Mutations in a minibinder designed against bacterial single-stranded DNA-binding protein

The target, a bacterial single-stranded DNA-binding protein, had the sequence: MAGSVNKVFLMGNLTRDIEVRHISPDTSVAHIGLAVNRRYRTRDGDNREETTFVECEAWGRTGELMSQYLNKGRPVFIEGRLKLDQWQDREGNNRSRLKVVVENFQFVDSKGGDSGGRAGAPAASRSQSETAYEPLEEDDIPF

The starting binder, 70 residues long, had the sequence: GYLEEAERRIEEAADEGYSALEDLLFELLEALRERGKLTKEIERKVRRAIERGNSEDAIEAIKEVAKALQ

Computed backbone of the complex, before any changes:
């Protein structure tokens, strides 16, 4: 049997503060709303923007860290997998919704000075949104 | 009675959707934790129900927690 891949990468803004709910002192789940914007130009030259709202969940330490350091409106980069929630409504109809289970996240925060490989990146103009792949320095994160 | 109340509220929550079932589950879990009755078995069942995201598993978890509260 061949393997499969279930992987999603998203970057967007939180639609609300993160609520962490505890099953036990050692087990928790966080529910996260994410708004992902897409900007494009139509063939007629008009600029358009689409927003996709994605529901995510994060278990344990990942969710707790997200809740501790992120709040409504903050940008975040998420790496995760798709999960299908399924239920029946009162009329007996089957309903379903895709969600993202967060496996890893990164703050989206651009600090001046990470000007490697690409000359002259204007990091200062995007101090809050661009550092998806670099670890944050300890002076920015107290843990 | 927690079980009788839980069964009534399950019917109400099913009209509102899956998130209402999850809300009920966490309410009962809090009561169970306050009484010191949360076991690893119940924790695993609740976690599985939330991970799977379906109403049948959530309803079974709610009933299990309610029974433990009695």
């Amino acid at each position: 049997m061949a393997g499969s891949v279930n992987k999603v990468f998203l970057m967007g803004n939180l639609t609300r503060d993160i609520e962490v709910r505890h099953i036990s002192p050692d087990t928790s789940v966080a529910h996260i709303g994410l708004a992902v914007n897409r900007r494009y130009r139509t063939r007629d030259g008009d600029n358009r923007e689409e927003t996709t709202f994605v529901e995510c969940e994060a278990w344990g330490r990942t969710g707790e860290l997200m809740s501790q350091y992120l709040n409504k409106g903050r940008p975040v980069f998420i790496e995760g997998r798709l999960k299908l929630d399924q239920w029946q409504d009162r009329e007996g109809n089957n309903r379903s919704r895709l969600k993202v289970v967060v496996e890893n996240f990164q703050f989206v925060d651009s600090k001046g000075g990470d000007s490697g490989g690409r000359a002259g990146a204007p990091a200062a103009s995007r101090s809050q949104s661009e550092t998806a792949y670099e670890p944050l320095e300890e002076d920015d994160i107290p843990f | 009675g927690y079980l009788e109340e839980a069964e009534r509220r399950i019917e109400e929550a099913a009209d509102e959707g899956y998130s209402a079932l999850e809300d009920l589950l966490f309410e009962l879990l809090e009561a169970l934790r306050e009484r010191g009755k949360l076991t690893k078995e119940i924790e695993r069942k609740v976690r599985r129900a939330i991970e799977r995201g379906n109403s049948e598993d959530a309803i079974e978890a709610i009933k299990e927690v309610a029974k433990a509260l009695q």

The site lay mostly on the target's strands, taking in Arg21 to Ser24, Thr27, His31, Trp59 and the stretch from Lys83 to loop residue Arg90. The binder met it with four helices and two connecting loops. All structures and binding changes described here were predicted by a computational model, and none was observed experimentally. Each design was compared with the parent sequence, the best found up to that point.

The first design, Ile50Trp, altered a binder residue in helix 3 that packed against target Ile23 and Trp59 and made a backbone hydrogen bond to Lys83. Predicted binding was weaker. No reliable complex emerged, perhaps because the indole was too large for the space that isoleucine filled.

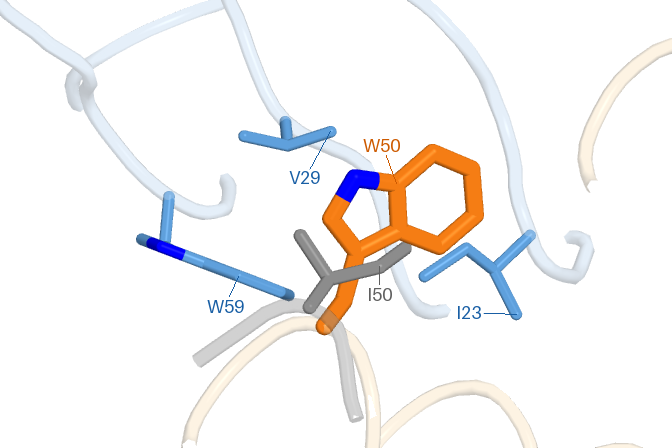
Ile50Trp with target Ile23, Val29 and Trp59; in the close-ups, old side chains are gray, new ones orange and target residues blue. In every panel, a dashed line is a polar contact in that particular model; the text counts only contacts that most of the models share.

In Glu22Ser/Glu51Arg/Gly53Gln, the original residues respectively hydrogen-bonded to target His31, rested on Trp59 and paired backbone to backbone with Gln86. This design was far less likely to bind, by the model, and could not be placed with confidence. The loop may need glycine's conformational freedom, but no single mutation could be held responsible.

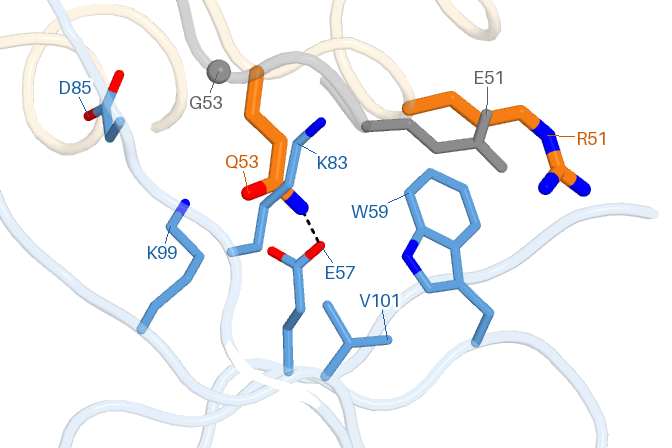
Gly53Gln and Glu51Arg among target residues including Trp59, Lys83 and Asp85.

Asp15Trp/Glu43Tyr/Glu51Trp replaced three acids. Asp15 had formed a salt bridge with target Arg90, Glu43 had hydrogen-bonded to Ser24 and Thr27, and Glu51 had lain against Trp59. The design was level with the parent sequence by the score. The binder shifted, and the new rings at 43 and 51 reached the target's C-terminal tail. The salt bridge and the hydrogen bonds to target Ser24 and from binder residue 50 disappeared, possibly cancelling any benefit.

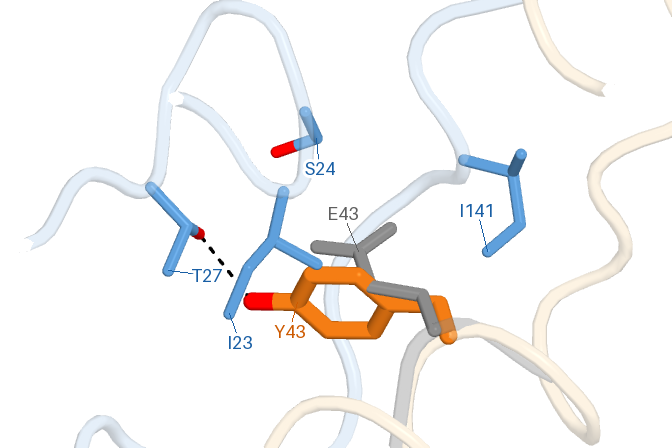
Glu43Tyr with target Ile23, Ser24, Thr27 and Ile141, the old binder superposed on the new pose.

Glu51Gln removed the charge from the binder side chain lying on target Trp59. Predicted binding was essentially unchanged. Glutamine packed in the same way, suggesting that this contact did not need a carboxylate.

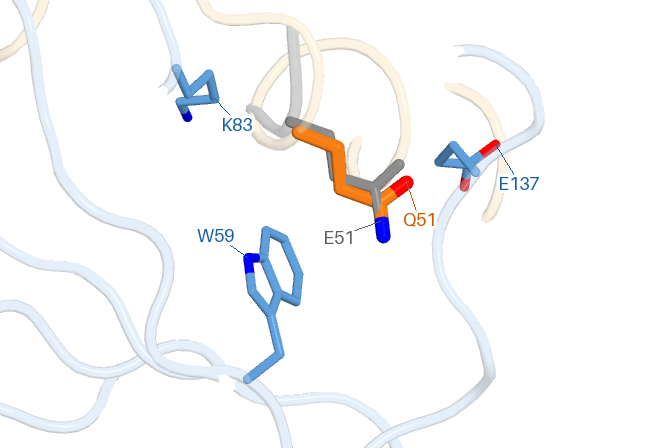
Glu51Gln with target Trp59, Lys83 and Glu137.

Glu51Tyr put an aromatic ring in place of the same glutamate beside target Trp59. The design was about as likely to bind as the parent sequence, by the model. Tyrosine kept that contact, reached target Ile141 and hydrogen-bonded to Arg81 and, through the backbone, Lys83. The additional contacts brought no evident advantage.

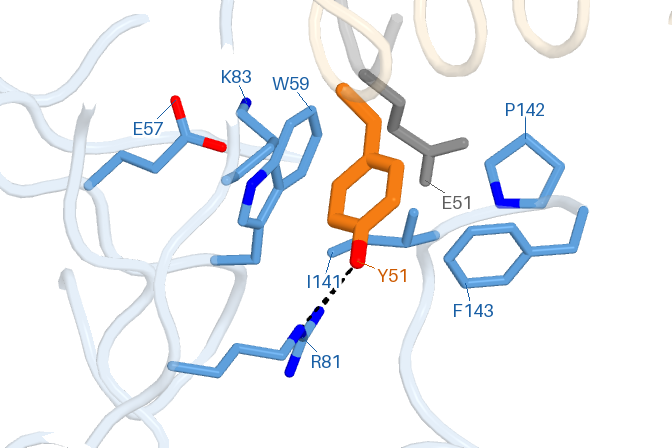
Glu51Tyr among target residues including Trp59, Arg81, Lys83 and Ile141.

Phe26Trp enlarged a helix 2 residue that covered target Arg21, His22 and Ile23. By the score, it was neither superior nor inferior. Tryptophan also reached target Val29, while binder Glu22 lost its hydrogen bond to His31, plausibly an even exchange.

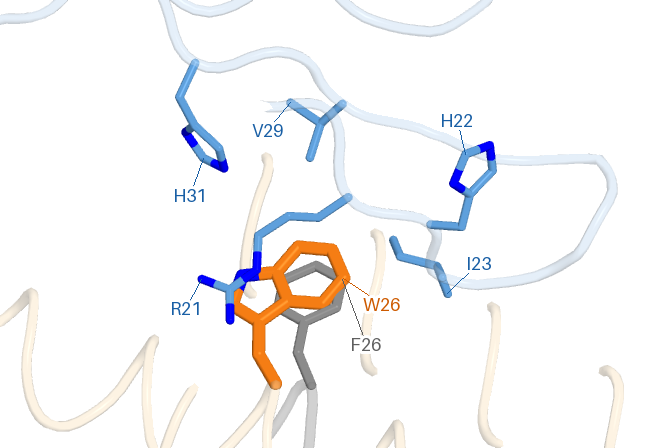
Phe26Trp with target Arg21, His22, Ile23, Val29 and His31.

Tyr18Ile changed another helix 2 residue, whose ring leaned on target Trp87. Predicted binding was stronger, and this design became the parent sequence. Isoleucine packed against both Trp87 and Asp85, so a compact, branched side chain may have fitted this strand more closely. The gain came despite binder Asp15 now lying near the like-charged target Asp89.

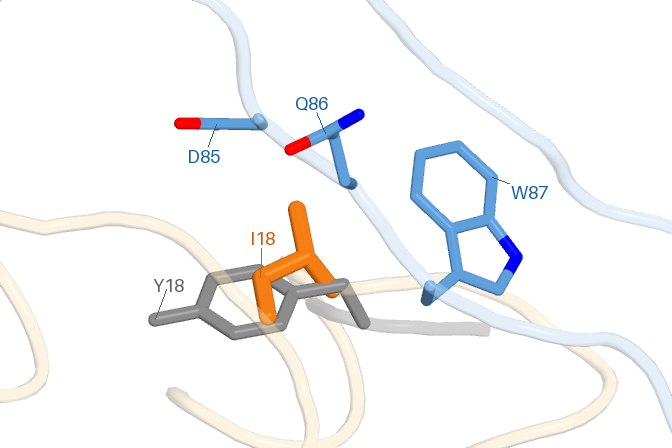
Tyr18Ile with target Asp85, Gln86 and Trp87.

The next design was Glu22Phe/Arg33Gln/Lys40Tyr. In the parent sequence, Arg33 hydrogen-bonded to the backbone of target His22, while Glu22 only grazed target Arg21 and His31, and Lys40 target Asp26. It was inferior by the score. Gln33 bonded instead to the backbone of target Ile23, and neither new ring found a lasting partner. Hydrophobic surface had apparently been added without being buried, although the mutations were not separated.

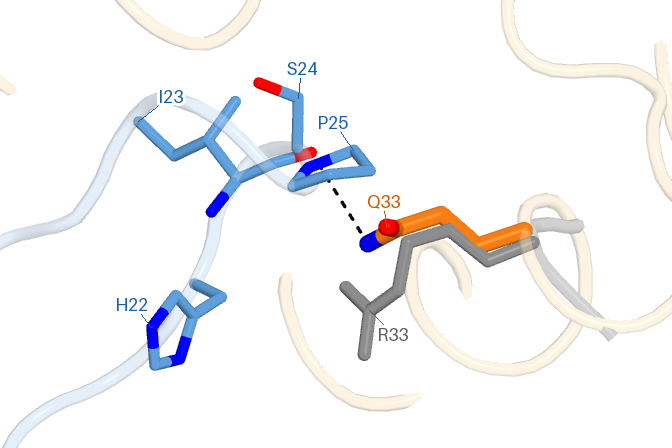
Arg33Gln with target His22, Ile23, Ser24 and Pro25.

In Asp15Trp/Glu51Phe/Ser55Thr, Asp15 had engaged target Arg90, Glu51 had touched Trp59, and Ser55 had packed on Trp87 while sharing a backbone hydrogen bond with Gln86. The design was less likely to bind, by the model. Trp15 spread over target Gln88 to Arg90 and Phe51 reached Arg81, but binder residues 53 and 55 both lost their bonds to Gln86. Threonine's branch may have disturbed this pairing, though its effect was not isolated.

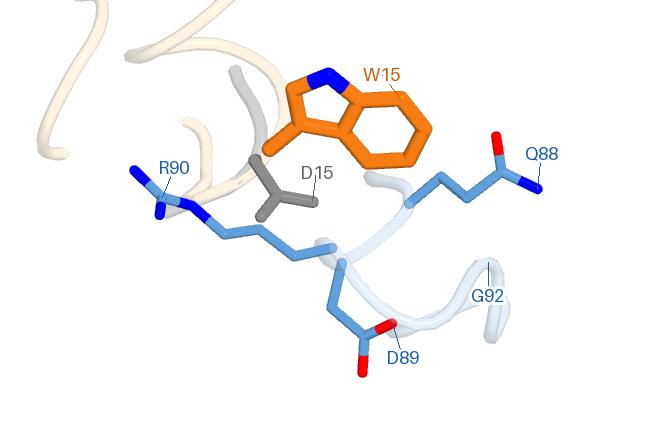
Asp15Trp with target Gln88, Asp89, Arg90 and Gly92, the old binder superposed on the new pose.

Ser19Ala/Arg47Val/Asn54Leu/Ser55Ala exchanged four polar residues for nonpolar ones. Ser19 had no stable partner, Arg47 lay on target Trp59, Asn54 brushed Gln86, and Ser55 met Gln86 and Trp87. The design was superior by the score, and all four mutations were carried forward. Val47 bridged target Ile23 and Trp59, Leu54 packed on Gln86, Ala55 preserved serine's contacts, and Ala19 stayed clear of the target. Better nonpolar packing around an intact backbone pairing probably helped, but the credit belonged to the set.

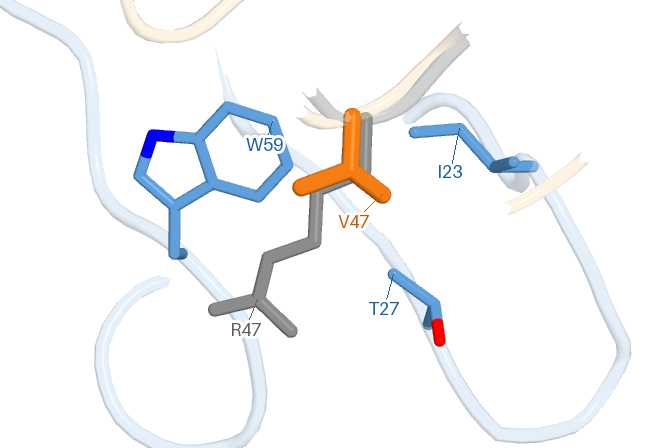
Arg47Val with target Ile23, Thr27 and Trp59.

Glu11Asp shortened a binder side chain that scarcely reached target Arg90. Predicted binding stayed much the same. Asp11 gained a backbone hydrogen bond to Arg90 while binder Asp15 lost a salt bridge to it, suggesting that this edge of the site tolerated rearrangement.

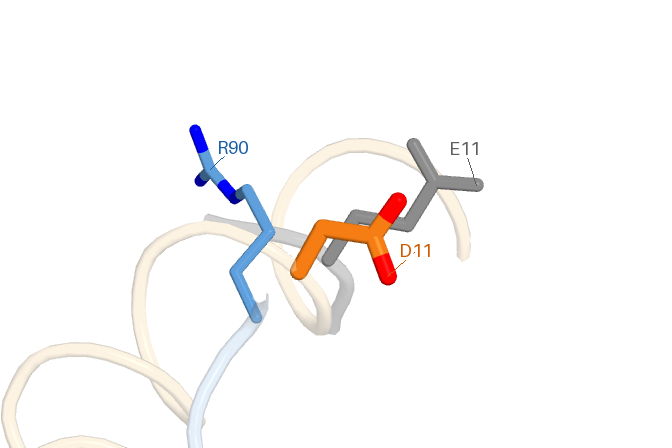
Glu11Asp with target Arg90.

Leu29Glu introduced an acid where the binder's helix 2 packed against target Ile23. Predicted binding was much weaker. Glutamate still touched Ile23, but binder Phe26 lost contact with target His22 and Val29, and binder Leu38 with Ser24. The likely cause was the cost of shielding a charge from water on a hydrophobic patch, which also seemed to loosen the packing around it.

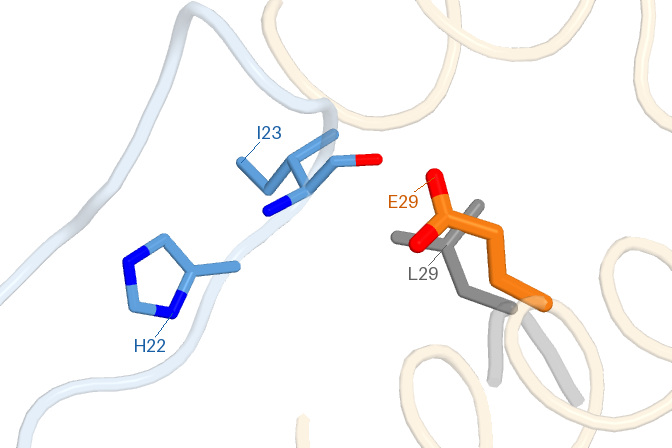
Leu29Glu with target His22 and Ile23.

Ile18Val/Leu29His/Glu51Ile altered the binder's contacts with target Asp85, Ile23 and Trp59, respectively. The design was markedly inferior by the score, and the model settled on no dependable arrangement. A polar residue at 29 was a reasonable suspect, given the glutamate result, but the other mutations could have contributed.

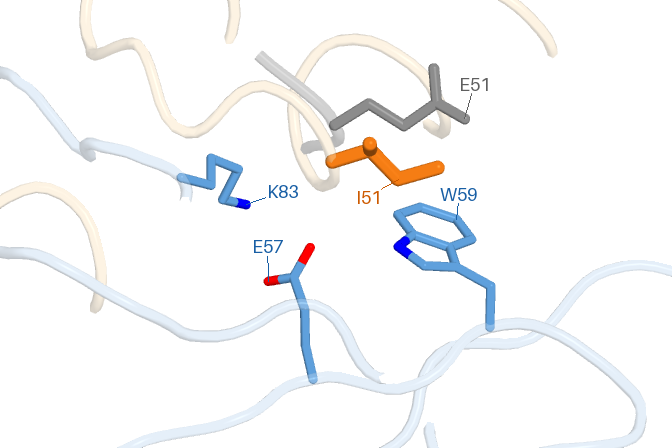
Glu51Ile with target Glu57, Trp59 and Lys83, the variant superposed on the earlier design's pose.

In Leu21Tyr/Arg33Met/Ile50Leu, binder Leu21 had made no persistent contact, Arg33 had bonded to the backbone of target His22, and Ile50 had met Ile23, Trp59 and Lys83. The likelihood of binding hardly changed, by the model. Tyr21 skimmed target Gln88, Met33 traded the hydrogen bond for packing on Ile23 and Ser24, and Leu50 reproduced isoleucine's contacts. Position 50 thus seemed to accept another aliphatic side chain of the same size.

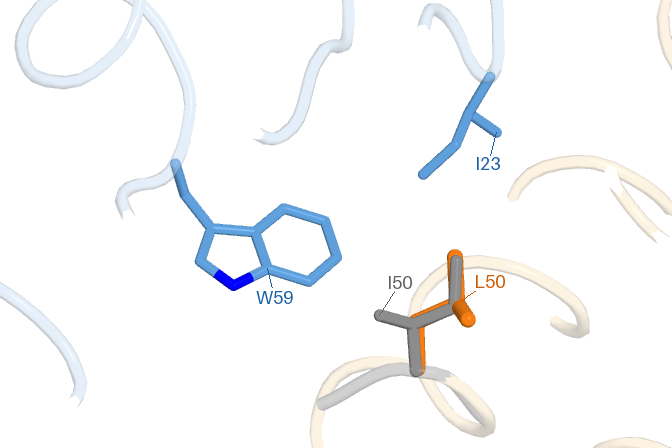
Ile50Leu with target Ile23 and Trp59.

Glu51Met/Arg52Ser/Ala58Leu changed the glutamate on target Trp59, an arginine that lightly touched Lys83 and Leu84, and a helix 4 alanine with no regular target contact. Predicted binding was stronger, and the design became the new parent sequence. Met51 remained on Trp59, Ser52 grazed Leu84, Leu58 stayed off the interface, and binder Ile50 lost contact with Ile23. These contacts did not explain the gain. Methionine may suit the indole, or removing arginine near Lys83 may have eased repulsion, but neither was tested alone.

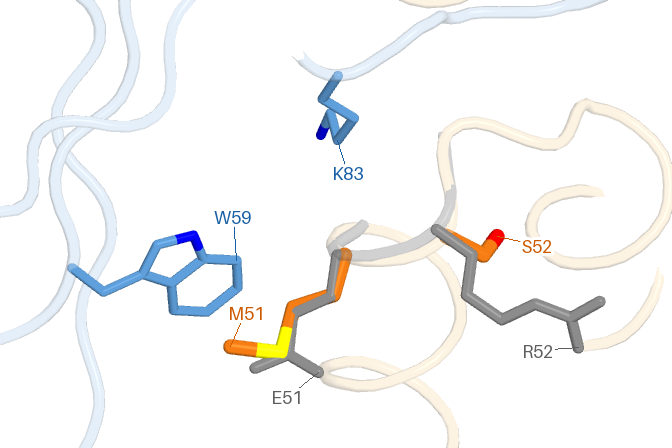
Glu51Met and Arg52Ser with target Trp59 and Lys83.

Ala55Leu enlarged the helix 4 residue that paired with the backbone of target Gln86 and touched Trp87. The design was much less likely to bind, by the model. Leucine still met Trp87, but the bond to Gln86 was gone, as was that from binder Asp15 to the Arg90 backbone. As with threonine, the extra bulk probably held the two backbones apart.

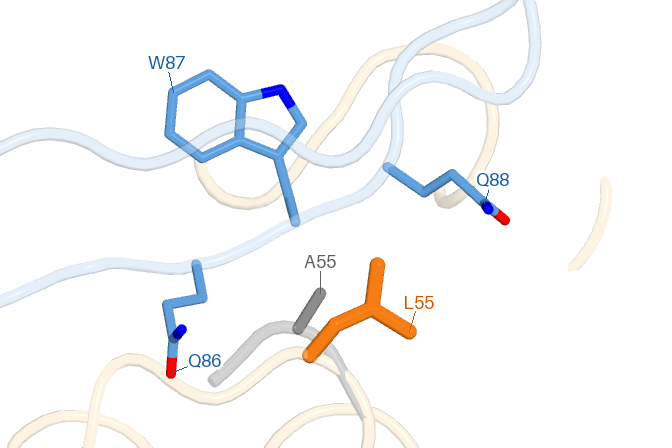
Ala55Leu with target Gln86, Trp87 and Gln88.

In Glu43Phe/Met51Asn/Gly53Phe, Glu43 had hydrogen-bonded to target Ser24 and Thr27, Met51 had rested on Trp59, and Gly53 had paired with Gln86. By the score it was far inferior, and its position on the target was uncertain. Phenylalanine could not supply glutamate's side-chain hydrogen bonds and may have strained the loop at 53, but the individual effects remained unknown.

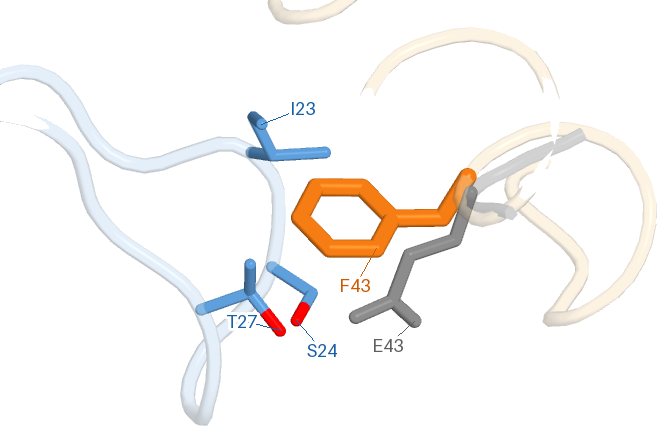
Glu43Phe with target Ile23, Ser24 and Thr27, the variant superposed on the earlier design's pose.

Glu16Lys/Glu22Pro/Ala55Glu replaced a glutamate at the fringe of target Trp87, another bonded to His31, and the alanine against Gln86 and Trp87. Predicted binding was far weaker. Lys16 made no steady contact, Pro22 lost the His31 bond, and binder Asp15 and Ile18 each lost a contact. Glu55 kept the backbone bond to Gln86, so that bond alone was not sufficient. Proline may have distorted helix 2, although a larger, charged residue at 55 could also have been costly.

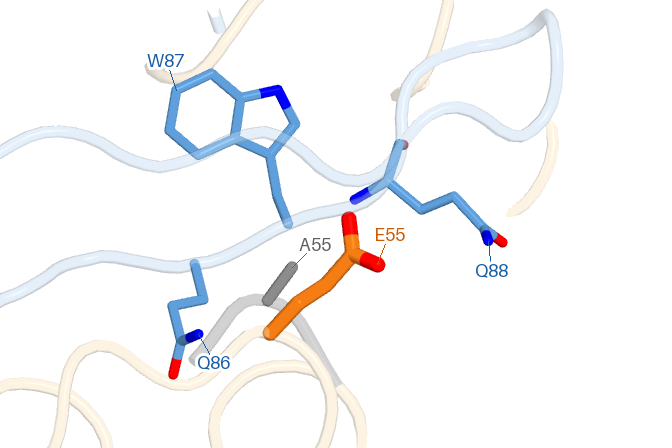
Ala55Glu with target Gln86, Trp87 and Gln88.

The best design overall carried Tyr18Ile/Ser19Ala/Arg47Val/Glu51Met/Arg52Ser/Asn54Leu/Ser55Ala/Ala58Leu. It was far superior to the starting binder by the score, and its interface was predicted with confidence. Its sequence was: GYLEEAERRIEEAADEGIAALEDLLFELLEALRERGKLTKEIERKVVRAIMSGLAEDLIEAIKEVAKALQ

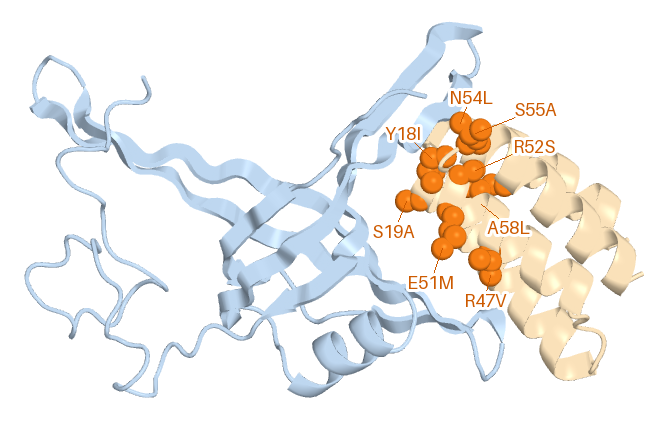
The final complex, with the target pale blue, the binder pale orange and side chains that differ from the start as orange spheres.

The predictions favored a binder that covered target Ile23 and Trp59 with nonpolar side chains of suitable size. Binder Phe26, Leu29 and Val46 lay on Ile23, while Val47, Ile50 and Met51 lay on Trp59. Position 29 favored a hydrophobic residue, and position 50 isoleucine or leucine rather than tryptophan. Position 51 was more permissive, accepting glutamine or tyrosine with little change.

Along target Asp85 to Trp87, the model favored isoleucine over tyrosine at binder position 18, and backbone pairing with Gln86 through Gly53 and a small residue at 55, with Leu54 packed alongside. Polar contacts completed the predicted interface: binder Asp15 with target Arg90, Glu22 with His31, Asp23 with Arg21, Arg33 with His22, and Glu43 with Ser24 and Thr27. Those at 15, 33 and 43 could be altered in some combinations without a net predicted cost.

The clearest things to avoid, by these predictions, were an acid at binder position 29 and added bulk at 50 or 55. Replacing Gly53 or placing proline in helix 2 also appeared unfavorable, though only in combination with other mutations. Large aromatic residues often added contacts, but no design that introduced one had stronger predicted binding.